# Reading an antibody interface with a cupin domain protein

The starting design is an antibody Fv, a pair of heavy and light variable domains. Its target is a cupin type-2 domain-containing protein from Pseudomonadota, possibly one domain of the full protein.

Target sequence: MDTVITVNLSPEILFETENVLVRRMSLAPYEIAPLHFHTQVHEYIVCLNGKIAVAVKNDNFEAVLLPGQSINIPPAKSHQIKNMIDSVSQYLLTQSGGTYDFCDAPA

Starting design: VH: EVQLVESGGGLVQPGGSLRLSCAASGFYYPNPTMHWVRQAPGKGLEWVASINPVRSQKYYADSVKGRFTISADTSKNTAYLQMNSLRAEDTAVYYCAREFYDPENPGNFAYWGQGTLVTVSS VL: DIQMTQSPSSLSASVGDRVTITCRASQSISRRLAWYQQKPGKAPKLLIYSASSLQSGVPSRFSGSRSGTDFTLTISSLQPEDFATYYCQQNYSYPFTFGEGTKVEIK

The two are predicted to dock like this:
């Protein structure tokens, strides 16, 4: 029987206006989020806890972010966020600049 | 192409048990979260249970807590719903559902199976 | 639990009409609302996610909007294939809950 661990890893809204959404995001140990892009939305990502990597496929670029370090992801840039450690990592995700969409990006 | 295939439905007496399965294939980045949604004849949609095996989380509707158990075999990309102590009000088409994988906005059921009918009748 | 109050329960409209269906959440759910279409004997189909984002493959006559806790699905020019039942769903928190549905009849 699986042990159910109640850990709140859901996105947490910190601030929201008509045009800006700021959330605290959480990644499980070694979690790899999907490669994707947004057609209009600009993202600002700040590592809050732990260690994350942000890969930008178009540029063959990967930034490793420690707490306090950040990266901007402009619209149309395919990117993927990974938790690099065996514990929860958290990051601040600020989104602005247009209508939200979530576009799959093939490898 | 993405496919979700439910199985295990059928006719069962009150107090009986059934185990539903949902096998998934064709996902490029499969969302780890797996869902069951049911629809009683002539009624609306009711979310039943969810499991996220990566985050070790399970959730149940109040109407099924203590009677239903959701589980997953991630190596087979398959979810299960063990239904015990079945009642007439559990009669429904049971759909499995999966999200498109947007971890920023979970719970958008983009993929559905065709459903499996569970009938609980004497 | 978050209750989703959907109205109307049914409506009749002519081809070409503008149709509006509403959902009210019992508390703030941010933009965490989806709209589904279901035709008899078929599984539901996702139309709108995040209150206003159009799912891939869905005709542009469908749109979604939000004002506070009030959410609206609009069909700008009703087509014969739009005869169906429509459901809203909040995915802000578990348990996920659906509205009771709106049956759209073409007359």
């Amino acid at each position: 029987m699986d042990t159910v661990i109640t850990v709140n890893l859901s996105p947490e809204i910190l601030f929201e206006t008509e045009n800006v959404l700021v959330r605290r995001m959480s990644l499980a140990p070694y979690e790899i989020a999907p490669l994707h892009f947004h057609t209009q939305v600009h993202e600002y990502i700040v590592c809050l806890n732990g260690k994350i990597a942000v890969a930008v496929k178009n540029d063959n670029f990967e930034a490793v972010l420690l707490p306090g370090q950040s990266i901007n992801i402009p619209p149309a840039k395919s990117h993927q966020i990974k938790n690099m450690i065996d514990s929860v990592s958290q990051y601040l995700l600020t989104q602005s600049g247009g209508t939200y969409d979530f576009c799959d990006a093939p490898a | 192409e993405v496919q979700l295939v439910e199985s295990g439905g059928g006719l069962v007496q009150p107090g009986g048990s059934l185990r539903l399965s949902c096998a998934a294939s064709g996902f490029y980045y499969p969302n780890p979260t797996m869902h069951w949604v049911r629809q009683a004849p002539g009624k609306g949609l009711e979310w039943v249970a969810s499991i996220n095996p990566v985050r070790s989380q399970k959730y149940y509707a109040d109407s099924v807590k203590g009677r239903f158990t959701i589980s997953a075999d991630t190596s087979k990309n398959t979810a299960y719903l063990q239904m015990n102590s079945l009642r007439a009000e559990d009669t429904a088409v049971y759909y499995c559902a999966r999200e498109f994988y947007d971890p920023e906005n979970p719970g958008n059921f983009a993929y559905w199976g065709q459903g499996t009918l569970v009938t609980v009748s004497s | 639990d978050i209750q989703m109050t959907q109205s109307p329960s049914s409506l009749s409209a002519s081809v070409g009409d503008r149709v509006t269906i509403t959902c009210r959440a019992s508390q703030s759910i941010s933009r965490r609302l989806a709209w589904y279409q279901q035709k008899p004997g078929k599984a539901p189909k996702l139309l709108i996610y995040s209150a206003s984002s159009l799912q891939s493959g869905v005709p542009s006559r469908f749109s979604g909007s939000r004002s506070g806790t009030d959410f609206t699905l609009t069909i700008s020019s009703l087509q014969p294939e739009d005869f169906a039942t429509y459901y809203c769903q909040q995915n802000y928190s578990y348990p996920f809950t659906f509205g009771e549905g709106t049956k759209v009849e073409i007359k």

All structures and binding effects here come from computation, not experiment. Residues are numbered sequentially along each chain, not by an antibody scheme.

CDR-H3 sits against target P34, Y100 and F102, with heavy E104 forming a salt bridge to target R23. CDR-H2 lies along the target's N-terminal stretch, and its heavy R55 pairs with target E31. Light S30, R31 and R66 gather around target E16, while light Y49 rests on target Y100 and D101. This is our first working design, and each variant is made from, and compared with, the working design of the moment.

## Heavy Y29S and heavy K58L

Applied to this binder, heavy Y29S and K58L are predicted to be roughly neutral for binding. Heavy Y29 lies against target P34 and L35 and hydrogen-bonds to target Q80, while heavy K58 touches target V4. Neither replacement keeps a lasting contact, which suggests that these interactions contribute little. The working design stays.

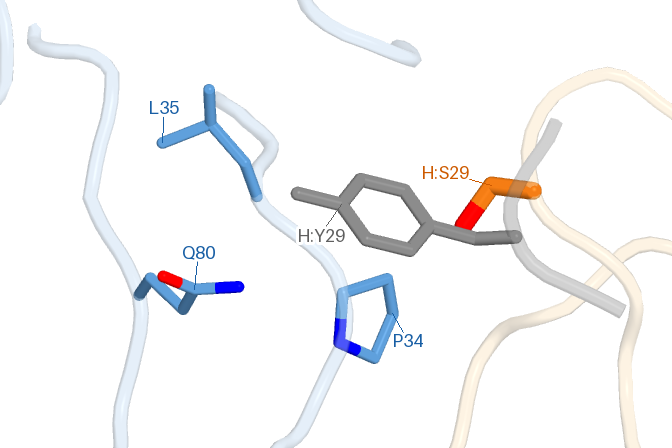
Heavy Y29S beside target P34, L35 and Q80, with the old side chain gray, the new one orange and target residues blue. In every panel, a dashed line is a polar contact in that particular model; the description keeps to bonds found in a majority of the models.

## Heavy D102A and light Y49N

Heavy D102A with light Y49N is expected to weaken the complex greatly, and is dropped. Heavy D102 hydrogen-bonds to target Y100 and leans on target F102. Light Y49 covers target Y100 and D101 and bonds to the backbone of target F102. The variant has no reliable pose, so we can only infer that shrinking both side chains loosens the grip on this loop.

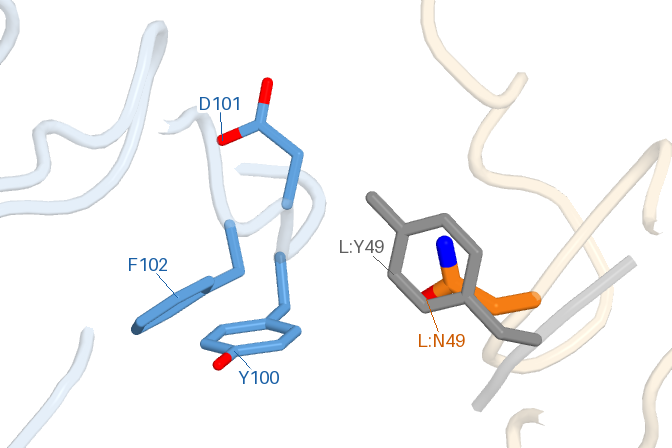
Light Y49N beside target Y100, D101 and F102.

## Heavy Q57T and light S53I

For heavy Q57T with light S53I, the predicted outcome is little change in affinity. Heavy T57 loses the glutamine's hydrogen bond to the backbone of target V7. Light I53, lacking a hydroxyl, trades a bond to the backbone of target Y100 for packing against that residue. Gains and losses may cancel, and neither replacement is kept.

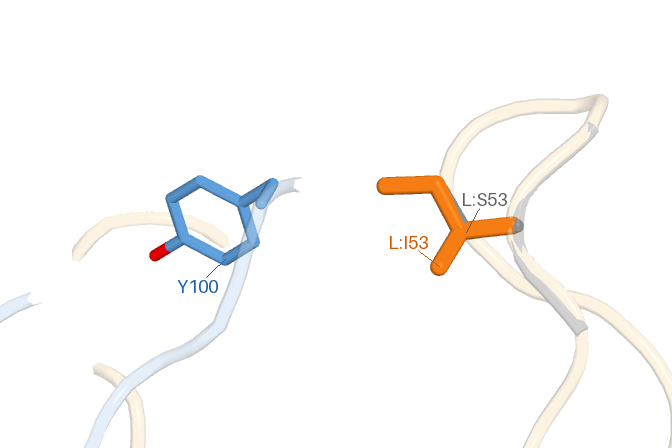
Light S53I beside target Y100, with the old binder laid onto the new pose.

## Heavy P106N and light R31P

Heavy P106N and light R31P yield a much looser predicted binder, and are discarded. Heavy P106 normally rests on target P11, while light R31 forms a salt bridge with target E16 and bonds to the backbone of target T17 and E18. No dependable pose emerges to show new contacts. Proline restricts the backbone, so removing one and adding another could reshape either loop.

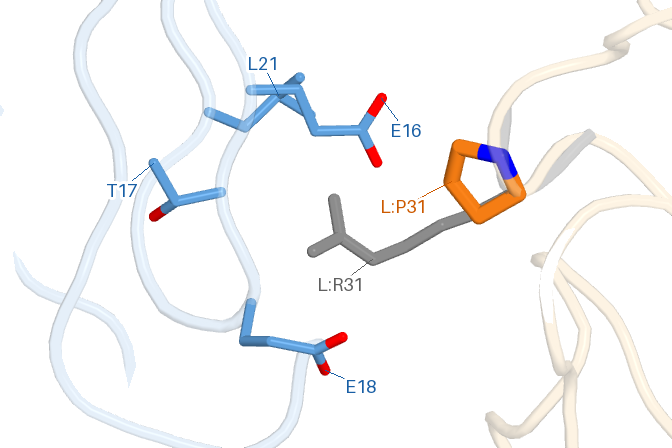
Light R31P near target E16, T17, E18 and L21, with the variant laid onto the earlier design's pose.

## Heavy S56G and heavy E99D

With heavy S56G and E99D, the modelled binder ends up binding about as well as before. Glycine loses the serine's packing and backbone hydrogen bond with target I5, and heavy position 99 holds no stable contact either way. The contact with target I5 appears dispensable. The working design is unchanged.

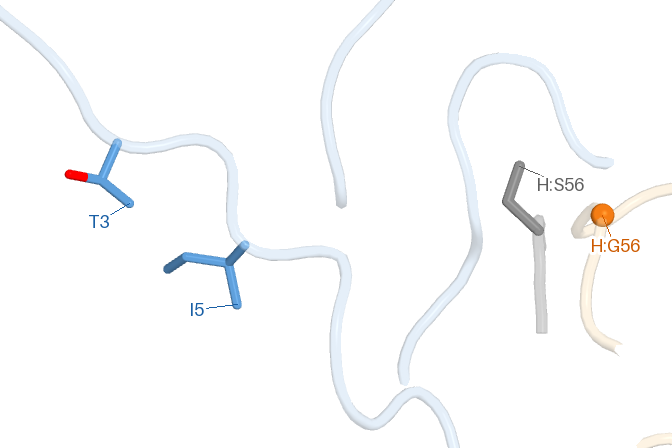
Heavy S56G beside target T3 and I5.

## Heavy R55K and heavy F100Y

Heavy R55K and F100Y are predicted to be about neutral together, and are not adopted. Lysine keeps the salt bridge with target E31 and the bond to the backbone of target S26, losing the one to target L9. The new tyrosine only grazes target F102, where phenylalanine packs. Preserving the positive charge plausibly explains why lysine is tolerated.

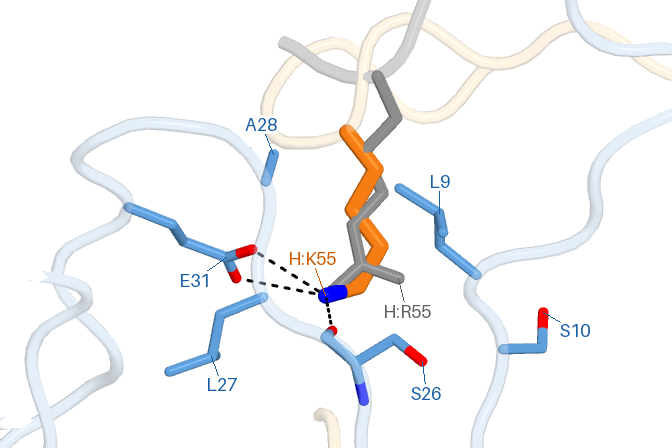
Heavy R55K among target L9, S26 and E31.

## Heavy P103Y and light S53T

Heavy P103Y with light S53T is expected to strengthen the complex greatly. Proline reaches only target P34 and F102. Tyrosine keeps both, adds target A33 and H36, and hydrogen-bonds to target Y91, while neighboring heavy E104 gains a bond to target H36. Light T53 retains the bond to the backbone of target Y100 and adds packing against target D101.

A large ring with a polar tip seems to fill space that proline leaves empty, although threonine may share the credit. Both replacements enter the working design.

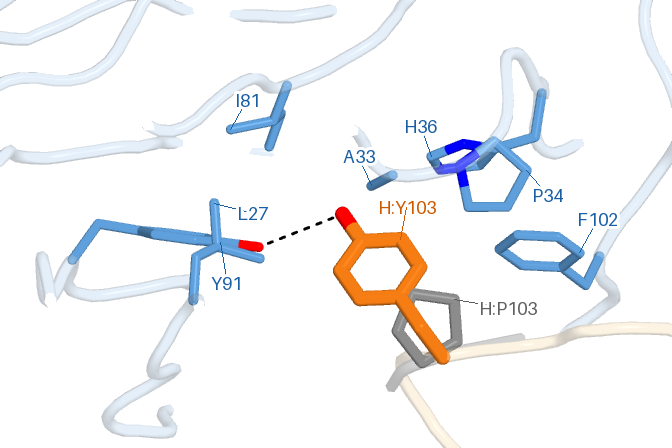
Heavy P103Y among target A33, P34, H36, Y91 and F102.

## Heavy D102E and light S52A

For heavy D102E with light S52A, the prediction is a loss of affinity, so neither is kept. Glutamate makes the same contacts with target Y100 and F102 as aspartate, and alanine gives up only a faint touch on target T99. However, heavy E104 loses its bond to target H36. The longer acid may nudge CDR-H3 out of place.

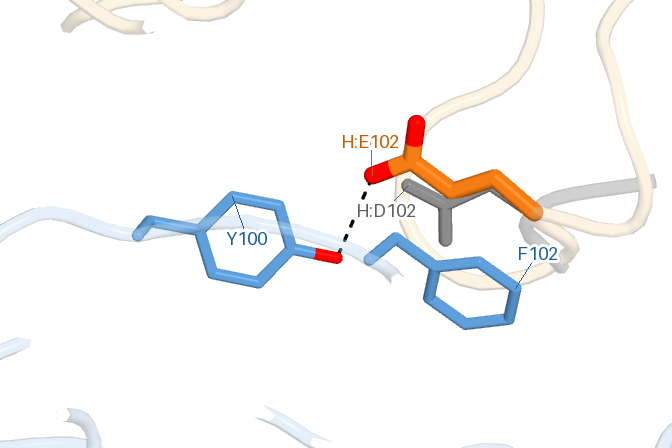
Heavy D102E beside target Y100 and F102.

## Light R31I and light S52R

Light R31I and S52R yield a binder computed to be tighter. In the working design, light R31 only brushes target E16, whereas isoleucine settles against target L21 and Y100. Light position 52 stays marginal to target T99. Elsewhere, heavy Y101 and Y103 gain packing, though heavy E104 loses its salt bridge with target R23.

The likely lesson is that a branched hydrophobic side chain suits this patch better than an underused charge, though the two effects are not separated. Both replacements are carried forward.

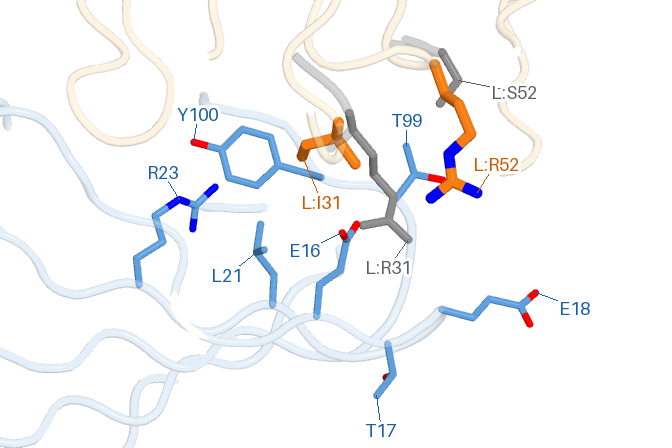
Light R31I and S52R near target E16, L21, T99 and Y100.

## Light S30R and light I31V

With light S30R and I31V, predicted binding ends up much worse. Arginine turns the serine's hydrogen bond with target E16 into a salt bridge, but valine, one carbon smaller than isoleucine, loses target L21 and Y100. Heavy Y103 and E104 also come away from target F102. The new charge pair apparently cannot repay the lost packing, and the working design stands.

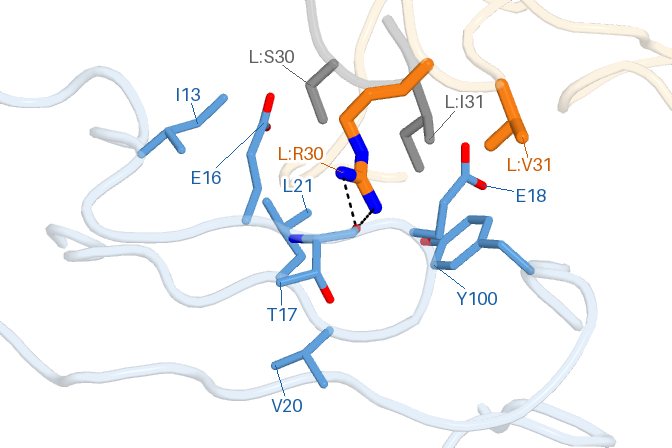
Light S30R and I31V near target E16, L21 and Y100.

## Heavy R55Y and light S30L

Heavy R55Y and light S30L are predicted to be highly detrimental, and are set aside. Tyrosine touches target L9 and A28 and hydrogen-bonds to target E31, but lacks the arginine's salt bridge and backbone bonds. Leucine lies against target I13 and E16 without the serine's hydrogen bond. Both target acids probably end up with poorer partners.

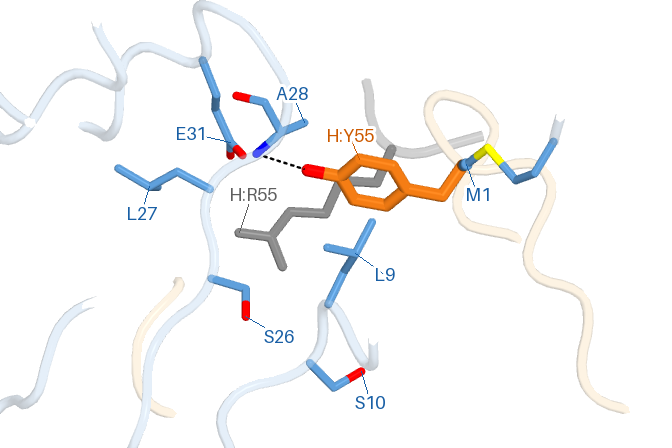
Heavy R55Y among target L9, S26, A28 and E31.

## Heavy Y101R and heavy P106T

Heavy Y101R with P106T is expected to weaken the complex sharply. Arginine exchanges the tyrosine's hydrogen bond to target D104 for a salt bridge and keeps target P34, but loses target F102. Threonine gives up the proline's contact with target P11 and may relax the loop. Again an added salt bridge does not rescue the pair, which is dropped.

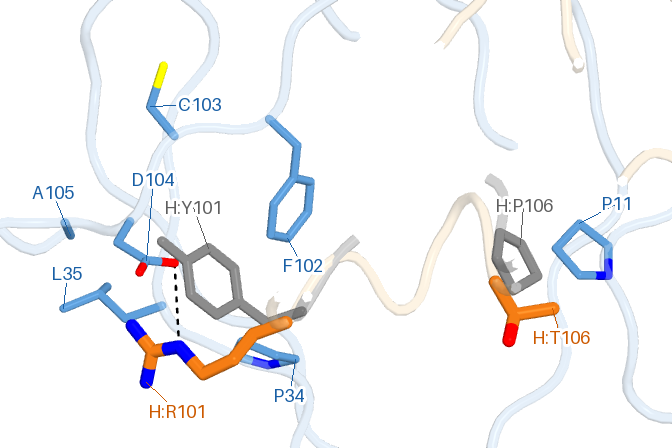
Heavy Y101R and P106T near target P11, P34, F102 and D104.

## Heavy D102S and light S30L

For heavy D102S with light S30L, the predicted outcome is a large loss of affinity. Heavy S102 loses the aspartate's hold on target Y100 and F102, and heavy Y103 slips from target H36 and F102. Light L30 again touches target E16 without bonding to it. Aspartate may help position its neighbors, but the leucine could also explain the loss. Neither is retained.

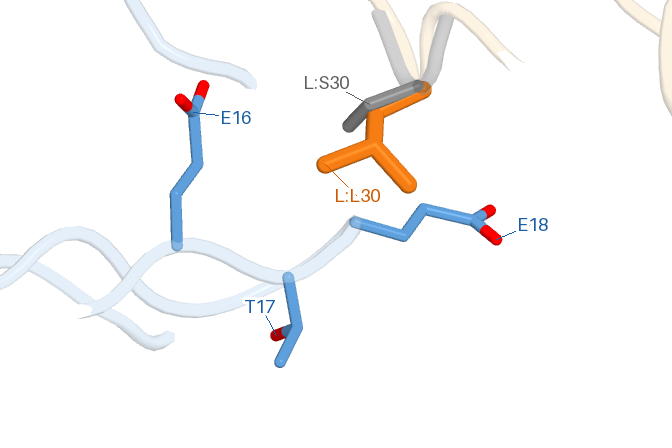
Light S30L beside target E16, T17 and E18, with the old binder laid onto the new pose.

## Heavy Y28A and heavy Y29F

Heavy Y28A and Y29F yield a binder predicted to be about equivalent to the working design, which stays. Heavy Y28 by now touches and hydrogen-bonds to target D104, and alanine does neither. Phenylalanine preserves the contact of heavy Y29 with target P34. Once more, CDR-H1 appears to carry little of the load.

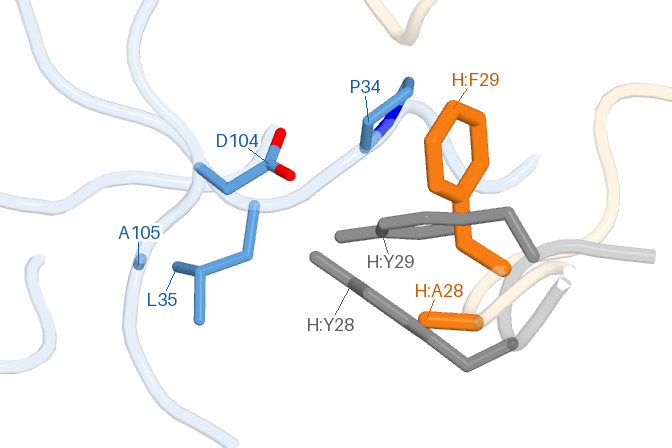
Heavy Y29F and Y28A near target P34, L35, D104 and A105.

## Heavy Y101N and heavy Y103P

With heavy Y101N and Y103P, the modelled binder ends up binding far worse. Both positions retain only target P34. Heavy position 101 loses target F102 and D104, while heavy position 103 loses target M25, A33, H36 and F102 and the bond to target Y91. Removing both rings presumably empties much of the interface, and the pair is rejected.

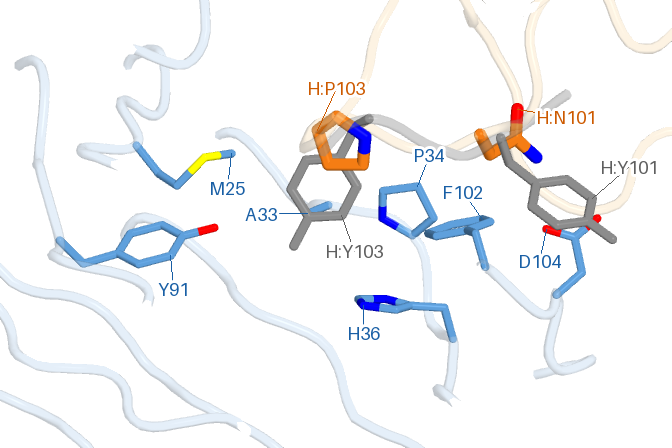
Heavy Y103P and Y101N among target P34, H36, Y91, F102 and D104.

## Heavy Y59L and heavy Y101N

Heavy Y59L and Y101N are predicted to be beneficial for binding, and both join the working design. Leucine gives up a glancing contact with target S10. Asparagine keeps the packing against target P34 and the hydrogen bond to target D104, but loses target F102. These contacts do not explain the gain.

Since heavy Y101N also appears in the previous variant, that large loss probably owes more to heavy Y103P.

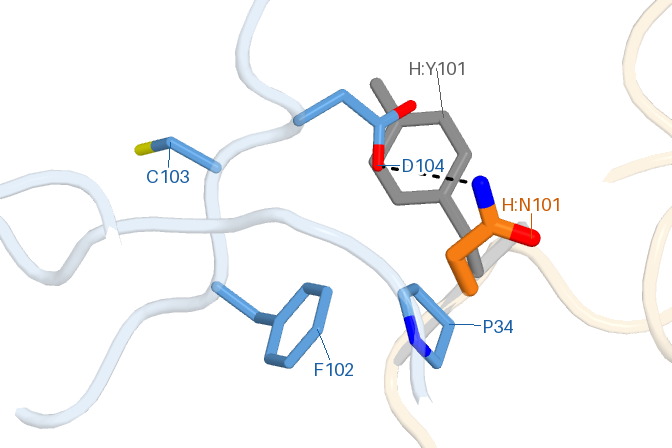
Heavy Y101N beside target P34, F102, C103 and D104.

## Heavy R55L and light Y49K

Heavy R55L with light Y49K is expected to weaken the complex severely, and is not kept. Leucine touches target L9 and A28, but its side chain cannot pair with target E31 or bond to the target backbone. Lysine loses all the tyrosine's contacts with target Y100, D101 and F102. A polar anchor and an aromatic platform vanish together, and either could account for the decline.

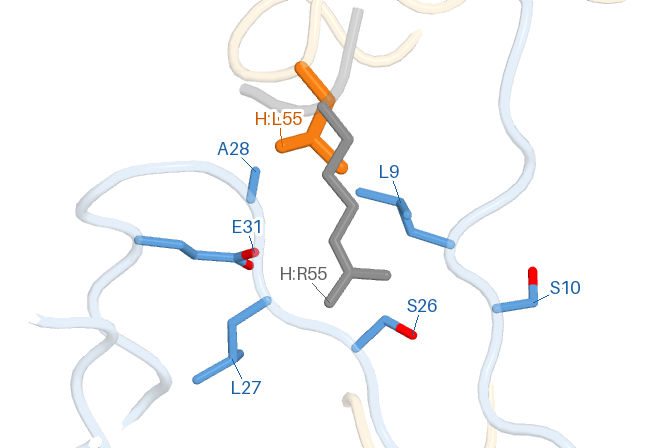
Heavy R55L among target L9, S26, A28 and E31.

## Heavy K58I and heavy Y103L

For heavy K58I with Y103L, the prediction is a steep loss of affinity, so the working design stays. Isoleucine loses only fleeting contacts with the target's N-terminus. Leucine reaches target L27 and A33 but gives up target M25, P34, H36, Y91 and F102, and heavy N101 and D102 lose their hydrogen bonds to the target. Hydrophobicity alone seems insufficient at heavy position 103.

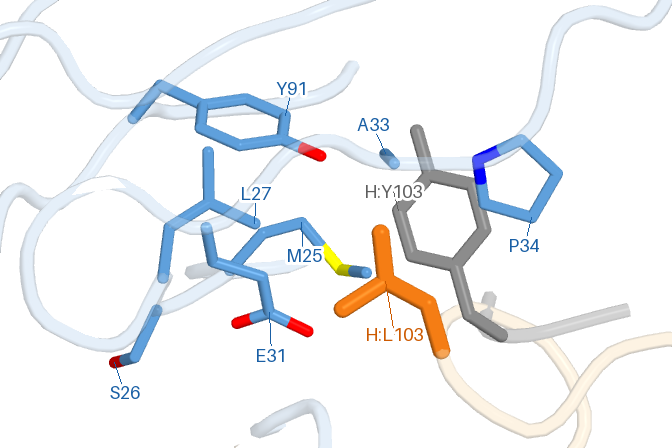
Heavy Y103L among target M25, L27, A33, P34 and Y91.

## The final design

The best design overall carries heavy Y59L, Y101N and P103Y with light R31I, S52R and S53T. It is predicted to bind far better than the start, and its interface is modelled with confidence.

Final sequence: VH: EVQLVESGGGLVQPGGSLRLSCAASGFYYPNPTMHWVRQAPGKGLEWVASINPVRSQKLYADSVKGRFTISADTSKNTAYLQMNSLRAEDTAVYYCAREFNDYENPGNFAYWGQGTLVTVSS VL: DIQMTQSPSSLSASVGDRVTITCRASQSISIRLAWYQQKPGKAPKLLIYSARTLQSGVPSRFSGSRSGTDFTLTISSLQPEDFATYYCQQNYSYPFTFGEGTKVEIK

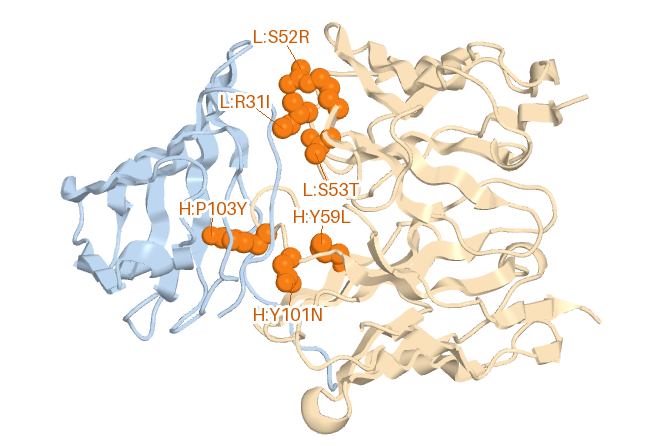
The whole final complex, with the target pale blue, the binder pale orange and side chains that differ from the start as orange spheres.

## What this target wants from a binder

The predictions favor a binder that surrounds target Y100 and F102 using both chains. In CDR-H3, they favor tyrosine at heavy 103, for broad packing and a bond to target Y91, and the short acid aspartate at heavy 102. Heavy E104 and N105 add hydrogen bonds, though neither is varied. On the light chain, the preference is for tyrosine at 49 and isoleucine at 31, with threonine fitting at 53.

Around this core, the predictions favor polar partners for the target's acids: a positive side chain at heavy 55 for target E31, and serine at light 30 for target E16. Heavy 28, 29, 56 and 57 appear tolerant, and heavy 101 accepts asparagine.

Because the replacements come in pairs, each preference is an inference. With that caution, the predictions argue against losing the ring at heavy 103 or light 49, altering heavy D102 or P106, removing the charge at heavy 55, enlarging light S30, or giving up close packing for a new salt bridge.